The target is a DUF2783 domain-containing protein from Alphaproteobacteria.

Target sequence: MMTRFQELKNTPMTFADLEKLYDLMAETLDEFDADQHSLFLSKLSMVLSHEIGDLETVVNAINVAKDGLVAKGSE

Starting minibinder: SNKDIRNVRKIIQRNYNKAAKRVKKEKRGSNYDILAKTIVKLIADEAKKEFGISDKDLKKIVSDVEAEYEKALAN

Predicted starting complex, target first:
């Protein structure tokens, strides 16, 4: 595991890195049945949030991820 | 520039083409579909920063390629 996630954040991902990220994530999901995908993604988000180490940065990422989602109890 | 817009469109199309193969093959597209749409959003965000492409142009690129992707899934 990388020792300083902040250094990776300061070096933005290239388009090639983003394509590799998709492949890596998709291939990891391929290892498990779909009913475990939420578990894996939840655990990964916690591990990555811990590596970021700055709650405000994580809050901003959460808000970005919420875009396009429909909250419970809204129409 | 128009060259930058064409390059960004091509990159987004490559990512959606990879996602379509998994979504069609697995017939369980929600996580693979969501990953693809998320990566495409990140690519668009980086293209705005790197090339200065307007939000209007980026929205059109993403919408057009996403429509092609959704059509491919329906077939």
């Amino acid at each position: 595991m990388m020792t300083r996630f902040q250094e990776l954040k300061n070096t933005p991902m290239t388009f090639a890195d983003l394509e590799k990220l998709y492949d890596l994530m998709a291939e990891t999901l391929d290892e498990f049945d779909a009913d475990q995908h939420s578990l894996f993604l939840s655990k990964l988000s916690m591990v990555l949030s811990h590596e970021i180490g700055d709650l405000e940065t994580v809050v901003n990422a959460i808000n970005v991820a919420k875009d396009g989602l429909v909250a419970k109890g809204s129409e | 520039s128009n060259k930058d817009i064409r390059n960004v469109r091509k990159i987004i199309q490559r990512n959606y083409n990879k996602a379509a193969k998994r979504v069609k093959k697995e017939k369980r597209g929600s996580n693979y579909d969501i990953l693809a749409k998320t990566i495409v959003k990140l690519i668009a965000d980086e293209a705005k920063k790197e090339f200065g492409i307007s939000d209007k142009d980026l929205k059109k690129i993403v919408s057009d390629v996403e429509a092609e992707y959704e059509k491919a899934l329906a077939n």

All structures and binding outcomes here are computational predictions, and none has been measured.

Trial 1 makes the replacement E46K in the binder's second helix, where the glutamate only grazes target P12, M13 and F15. At first pass, E46K is predicted to help binding greatly. The lysine hydrogen-bonds to the backbone of target M13 and lies against T14 and F15. Its amine can donate a hydrogen bond that a carboxylate cannot, and its longer hydrocarbon stem probably suits the aromatic ring. This variant becomes the current lead.

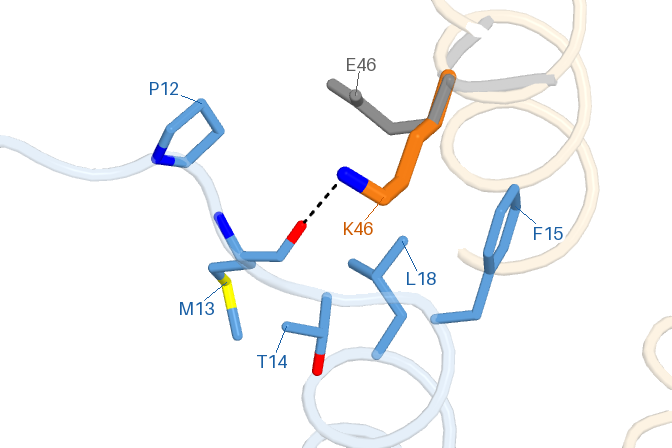
E46K beside target P12, M13, T14, F15 and L18, with the old side chain gray, the new one orange and target residues blue. Throughout, dashed lines are the polar contacts of just the one model drawn; the description keeps to bonds found in a majority of the models.

Trial 2 tests A47L, enlarging a binder alanine that rests on target F15. Here A47L lowers predicted binding. The leucine still meets F15, but binder F51 loses that ring and contacts along the first helix rearrange. The added bulk may crowd out a neighbor, and alanine is kept.

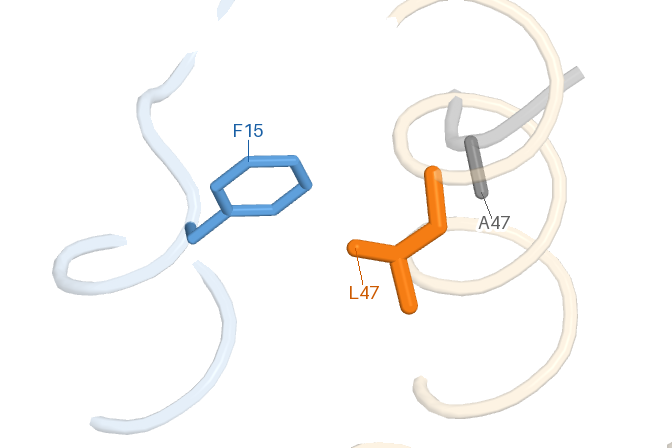
A47L beside target F15.

Trial 3 combines R14V+N31S+I43T. Binder R14 forms a salt bridge with target E19, N31 brushes target L29, H37 and L41, and I43 sits against target F15 and L18. The combination probably leaves the binder holding the target about as tightly, according to the prediction. V14 gives up the salt bridge, S31 touches target H37, and T43 retains only target F15. Binder K18 gains a bridge to target E19, which may compensate. The current lead is unchanged.

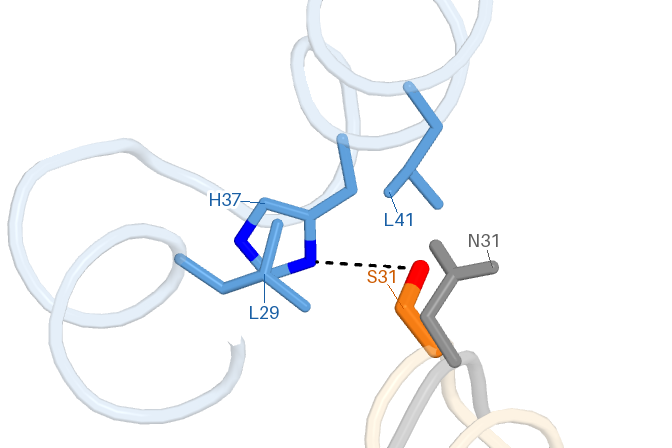
N31S beside target L29, H37 and L41.

Trial 4 tries I43W, replacing the binder isoleucine that covers target F15 and L18. In the model, I43W seems to hurt binding severely. Tryptophan keeps both contacts and reaches target E19, but binder I11 loses E19, and the backbone of binder Y32 loses its hydrogen bond to target Y22. The indole is probably too large to fit without disturbing the rest of the interface.

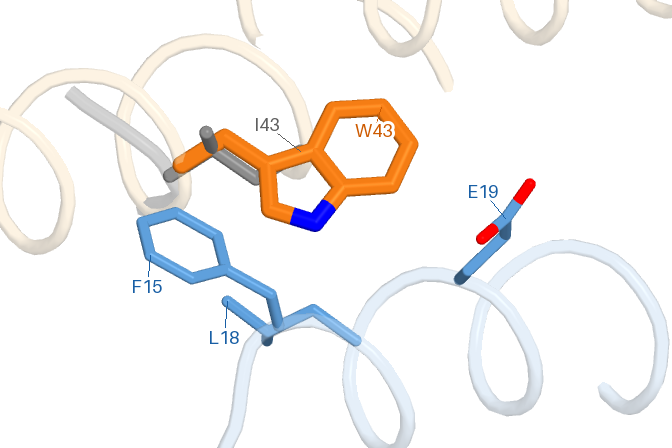
I43W beside target F15, L18 and E19.

Trial 5 makes R22L in the binder's first helix, where arginine touches target A26 and pairs with D30. Here R22L keeps predicted binding steady. The leucine and binder A19 now contact target Y22, while binder Y32 loses target H37 and a hydrogen bond to the D30 backbone. New nonpolar packing may offset the lost polar interactions. The current lead keeps its arginine.

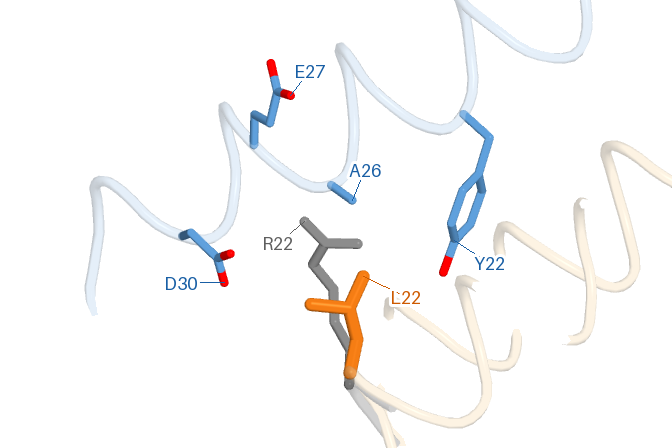
R22L beside target Y22, A26, E27 and D30.

Trial 6, L42V, shortens a second-helix residue that leans on target L18. The binder is expected to hold the target just as tightly with L42V. Valine still reaches L18, so the extra length of leucine appears unnecessary. The replacement is not carried forward.

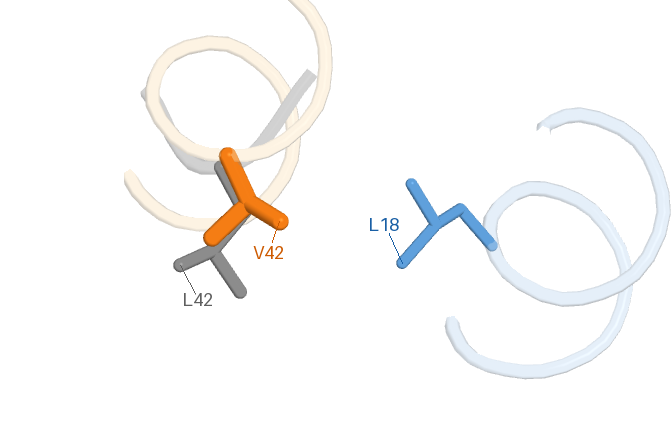
L42V beside target L18.

Trial 7 combines Y32I+L35F+K46Q along the second helix. Binder Y32 contacts target A26, L29, D30 and H37, and hydrogen-bonds to D30 and, through its backbone, to Y22. Binder L35 lies on target Y22, M25 and L29, and binder K46 engages target M13, T14 and F15. As modelled, the set seems to hurt binding badly. I32 retains only target A26, F35 loses target L29, and Q46 loses target T14 while keeping the hydrogen bond to M13. Losing the tyrosine's network is a plausible cause, but the three effects cannot be separated.

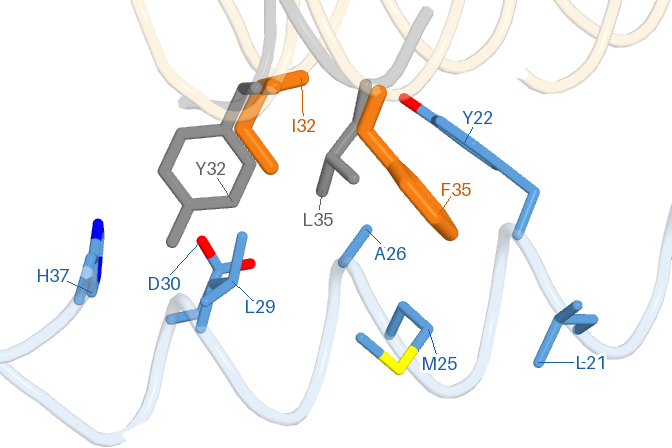
Y32I+L35F among target Y22, M25, A26, L29, D30 and H37.

Trial 8 tests K46L, removing the binder amine that bonds to the target M13 backbone beside T14 and F15. Here K46L leaves computed binding level. Leucine cannot make that bond, and binder Y32 loses its backbone bond to target Y22, but the new side chain covers target T14, F15 and L18. Nonpolar packing can apparently stand in for the hydrogen bond, and a positive charge seems dispensable. Lysine stays in the current lead.

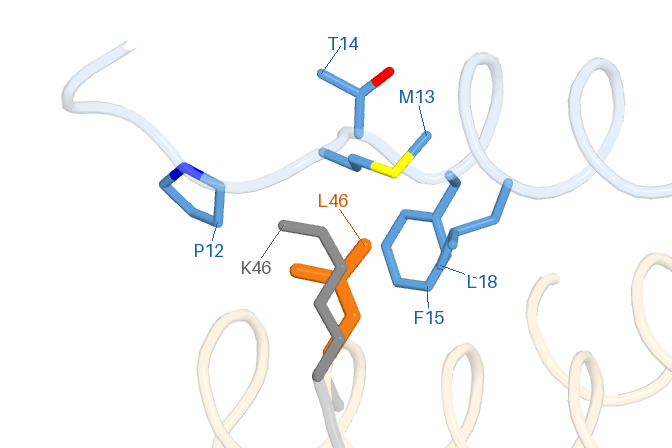
K46L beside target M13, T14, F15 and L18.

Trial 9 applies R14K+K18W+A19V to the first helix. Binder R14 and K18 form salt bridges with target E19 and D23, respectively, and binder A19 is just within reach of target Y22. These replacements are predicted to leave the binder holding the target far less tightly. No reliable bound arrangement emerges, so contacts cannot explain the result. Exchanging a lysine for a bulky, uncharged ring beside acidic residues may contribute, although K18W is not tested alone.

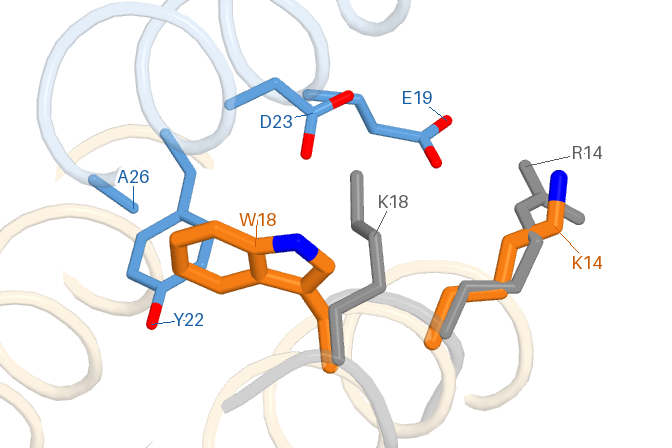
R14K+K18W laid onto the current lead's pose, beside target E19, Y22, D23 and A26.

Trial 10, F51Y, adds a hydroxyl to a second-helix ring that touches target F15. On the computed evidence, F51Y seems binding-neutral. Tyrosine preserves the F15 contact, which probably accounts for the tolerance, though binder Y32 loses its backbone bond to target Y22. The current lead stands.

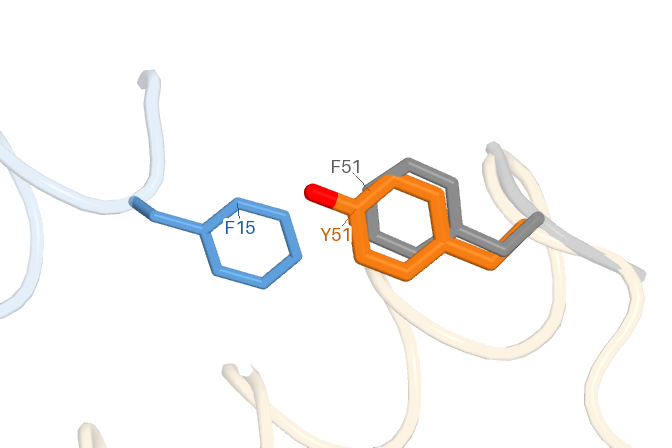
F51Y beside target F15.

Trial 11 makes N31Y near the start of the second helix, where asparagine skims target L29, H37 and L41. Here N31Y reduces predicted binding. The tyrosine settles against target H37, S38 and L41, so the contacts alone do not explain the decline. Touching more of the target does not necessarily improve a design.

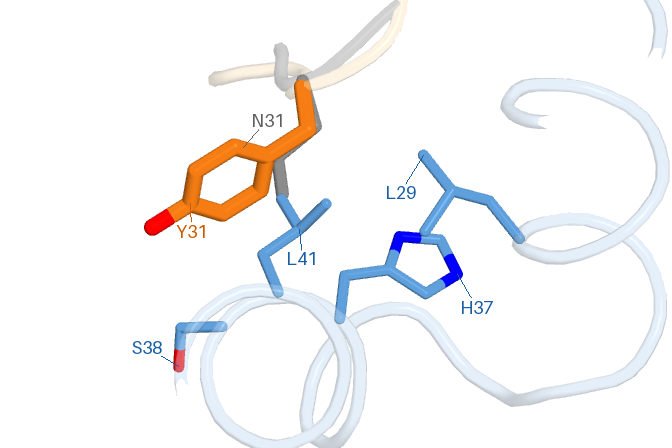
N31Y beside target L29, H37, S38 and L41.

Trial 12, I43V, trims one carbon from the binder side chain facing target F15 and L18. In the prediction, I43V probably leaves the binder attached just as tightly. Valine maintains both contacts, suggesting that a compact branched residue is enough here. Isoleucine is retained.

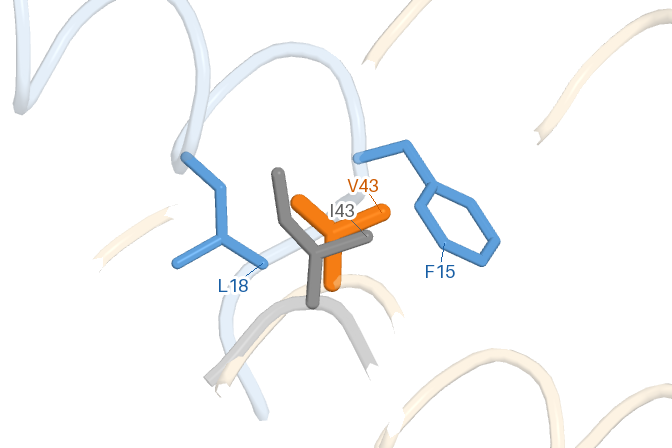
I43V beside target F15 and L18.

Trial 13 tests K46W at the binder lysine that bonds to target M13 and lies along T14 and F15. By this estimate, K46W seems to hurt binding greatly. Tryptophan keeps only target F15, and binder A47 loses its contact with that ring. Since leucine manages without the hydrogen bond, the likelier problem is a rigid, bulky indole that misses target T14 and disturbs its neighbor.

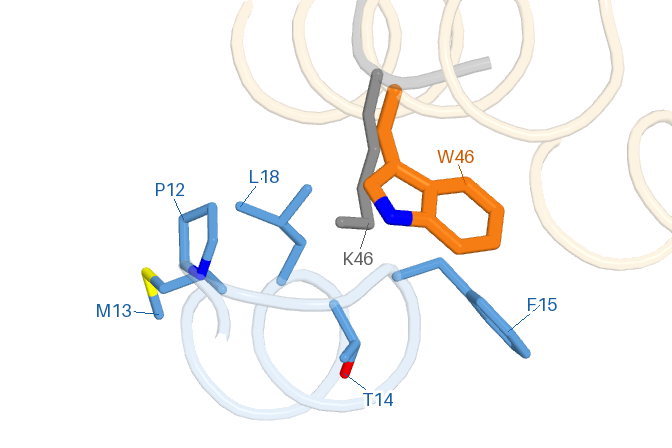
K46W beside target M13, T14, F15 and L18.

Trial 14 makes N15I in the first helix, where asparagine has only glancing contact with target E19 and Y22. Here N15I raises predicted binding. Isoleucine fits against both residues, and target E19 gains packing from binder R14 and a salt bridge from binder K18, while losing binder I11. At target L18, binder I39 takes over from L42. A nonpolar side chain probably suits the tyrosine ring and glutamate stem better than an amide does. N15I joins E46K in the current lead.

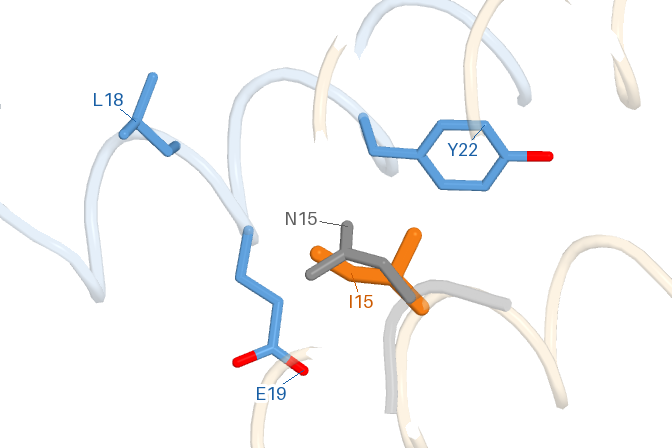
N15I beside target L18, E19 and Y22.

Trial 15 combines A19I+I39F+I43R. Binder A19 grazes target Y22, I39 sits among target L18, L21 and Y22, and I43 covers target F15 and L18. The combination is expected to leave the binder gripping the target much less tightly. The model finds no dependable placement, so the new contacts are unknown. Three larger side chains, one bringing charge to a hydrophobic patch, may be more than the interface can accommodate.

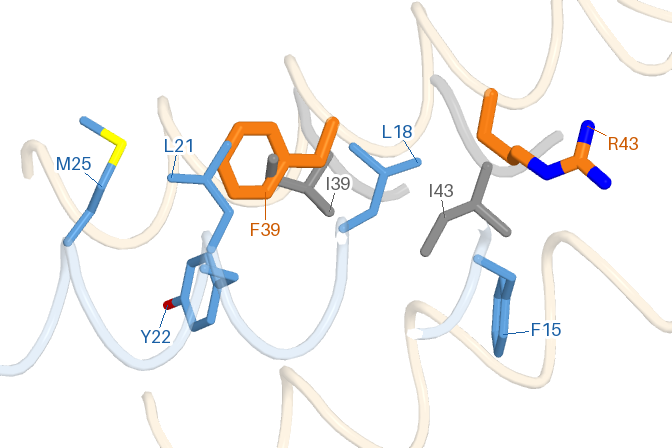
I39F+I43R with target F15, L18, L21, Y22 and M25.

Trial 16 tries N31I at the binder asparagine that lightly touches target L29, H37 and L41. In the model, N31I seems to hurt binding. Isoleucine presses against all three, but neighboring binder Y32 loses its backbone bond to target Y22. Together with N31Y, this suggests that larger, more hydrophobic residues suit this position poorly, though the contacts reveal no shared cause.

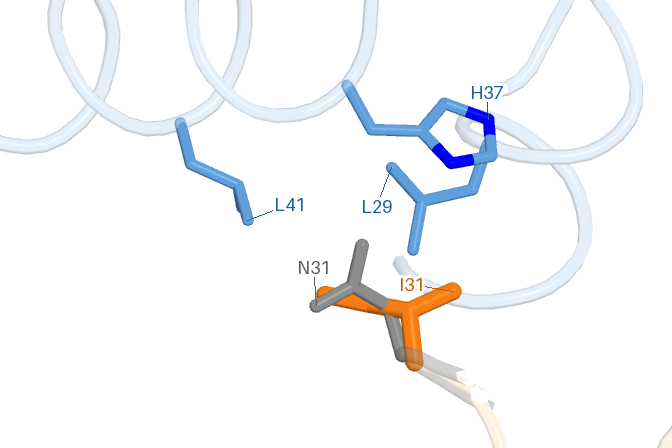
N31I beside target L29, H37 and L41.

Trial 17 combines I11L+N31S+F51L. Binder I11 and F51 contact target F15 from the first and second helices, while N31 brushes target L29, H37 and L41. Here the combination raises computed binding. Both leucines meet target F15, L11 also reaches target E19, and S31 touches target H37. Binder K18 gains contact with target Y22, while binder K41 loses a salt bridge to target D67. The fit around F15 and E19 may improve, but no single replacement can be credited. All three enter the current lead.

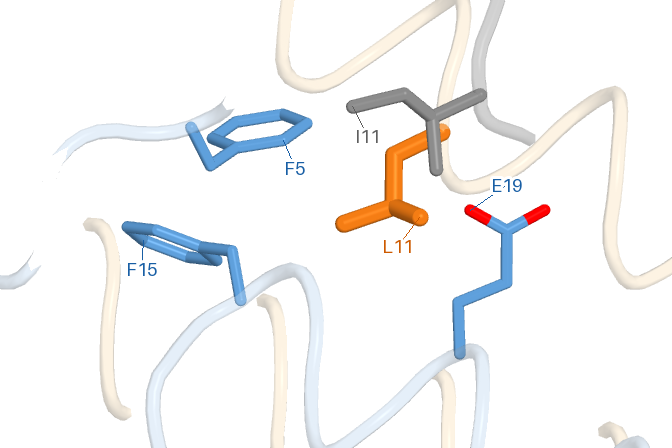
I11L beside target F5, F15 and E19.

Trial 18 tests I43F at the binder isoleucine resting on target F15 and L18. I43F probably leaves the binder holding the target less tightly, as computed. Phenylalanine keeps both contacts and extends to target E19, while binder L11 and R14 lose their packing there and binder K18 loses target Y22. As with tryptophan, an aromatic ring seems to intrude on space used by the first helix.

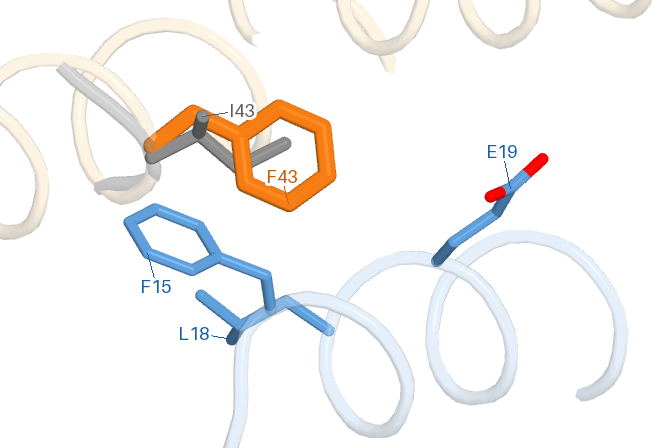
I43F beside target F15, L18 and E19.

Trial 19 combines R14N+S31L+E50F. Binder R14 lies against target E19 and forms a salt bridge with it, S31 touches target H37, and E50, in the second helix, scarcely reaches target F15. As predicted here, the set seems to hurt binding severely. N14 loses the bridge, L31 contacts target L29, H37 and L41, and F50 meets target L8 and makes a backbone hydrogen bond to target R4. The missing charge pair and the bulk at binder position 31 are both plausible causes, though neither is isolated.

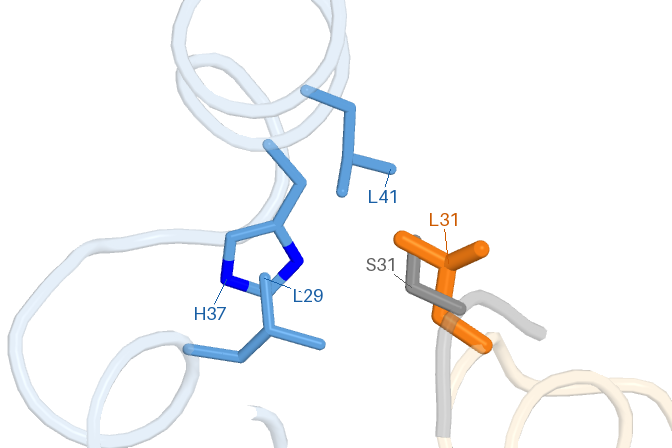
S31L beside target L29, H37 and L41.

The best design overall is the lead from trial 17, which carries I11L+N15I+N31S+E46K+F51L. Its interface is modelled with confidence, and it is predicted to bind far better than the starting minibinder.

Final sequence: SNKDIRNVRKLIQRIYNKAAKRVKKEKRGSSYDILAKTIVKLIADKAKKELGISDKDLKKIVSDVEAEYEKALAN

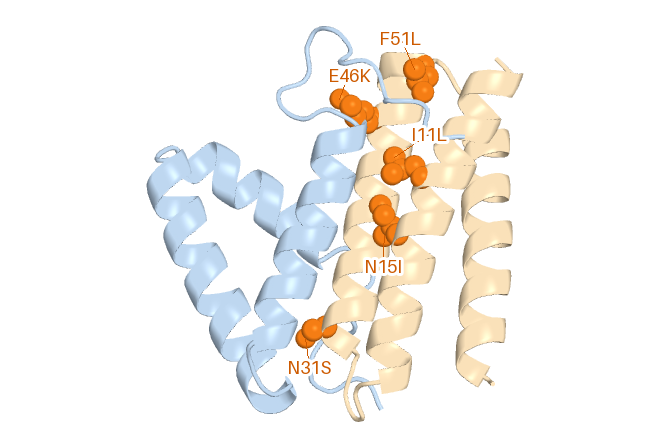
The final complex, with the target pale blue, the binder pale orange and the side chains that differ from the start as orange spheres.

The predictions favor a binder that covers the target's hydrophobic strip of F15, L18, L21, Y22, M25 and L29 with moderately sized aliphatic side chains. Binder L11, I43, A47 and L51 surround target F15, while binder I15, L35 and I39 gather around target Y22. Binder position 43 does well with isoleucine or valine, and position 46 with lysine or leucine, either of which lies along target T14 and F15.

Beside this strip, the favored design pairs binder R14, K18 and R22 with acidic target E19, D23 and D30, although leucine serves about as well at binder position 22. It keeps binder Y32 hydrogen-bonded to target D30, next to a small polar residue at position 31. On the binder, the predictions argue against aromatic rings at 43, glutamate or tryptophan at 46, leucine in place of alanine at 47, and large hydrophobic side chains at 31, even where they add contacts.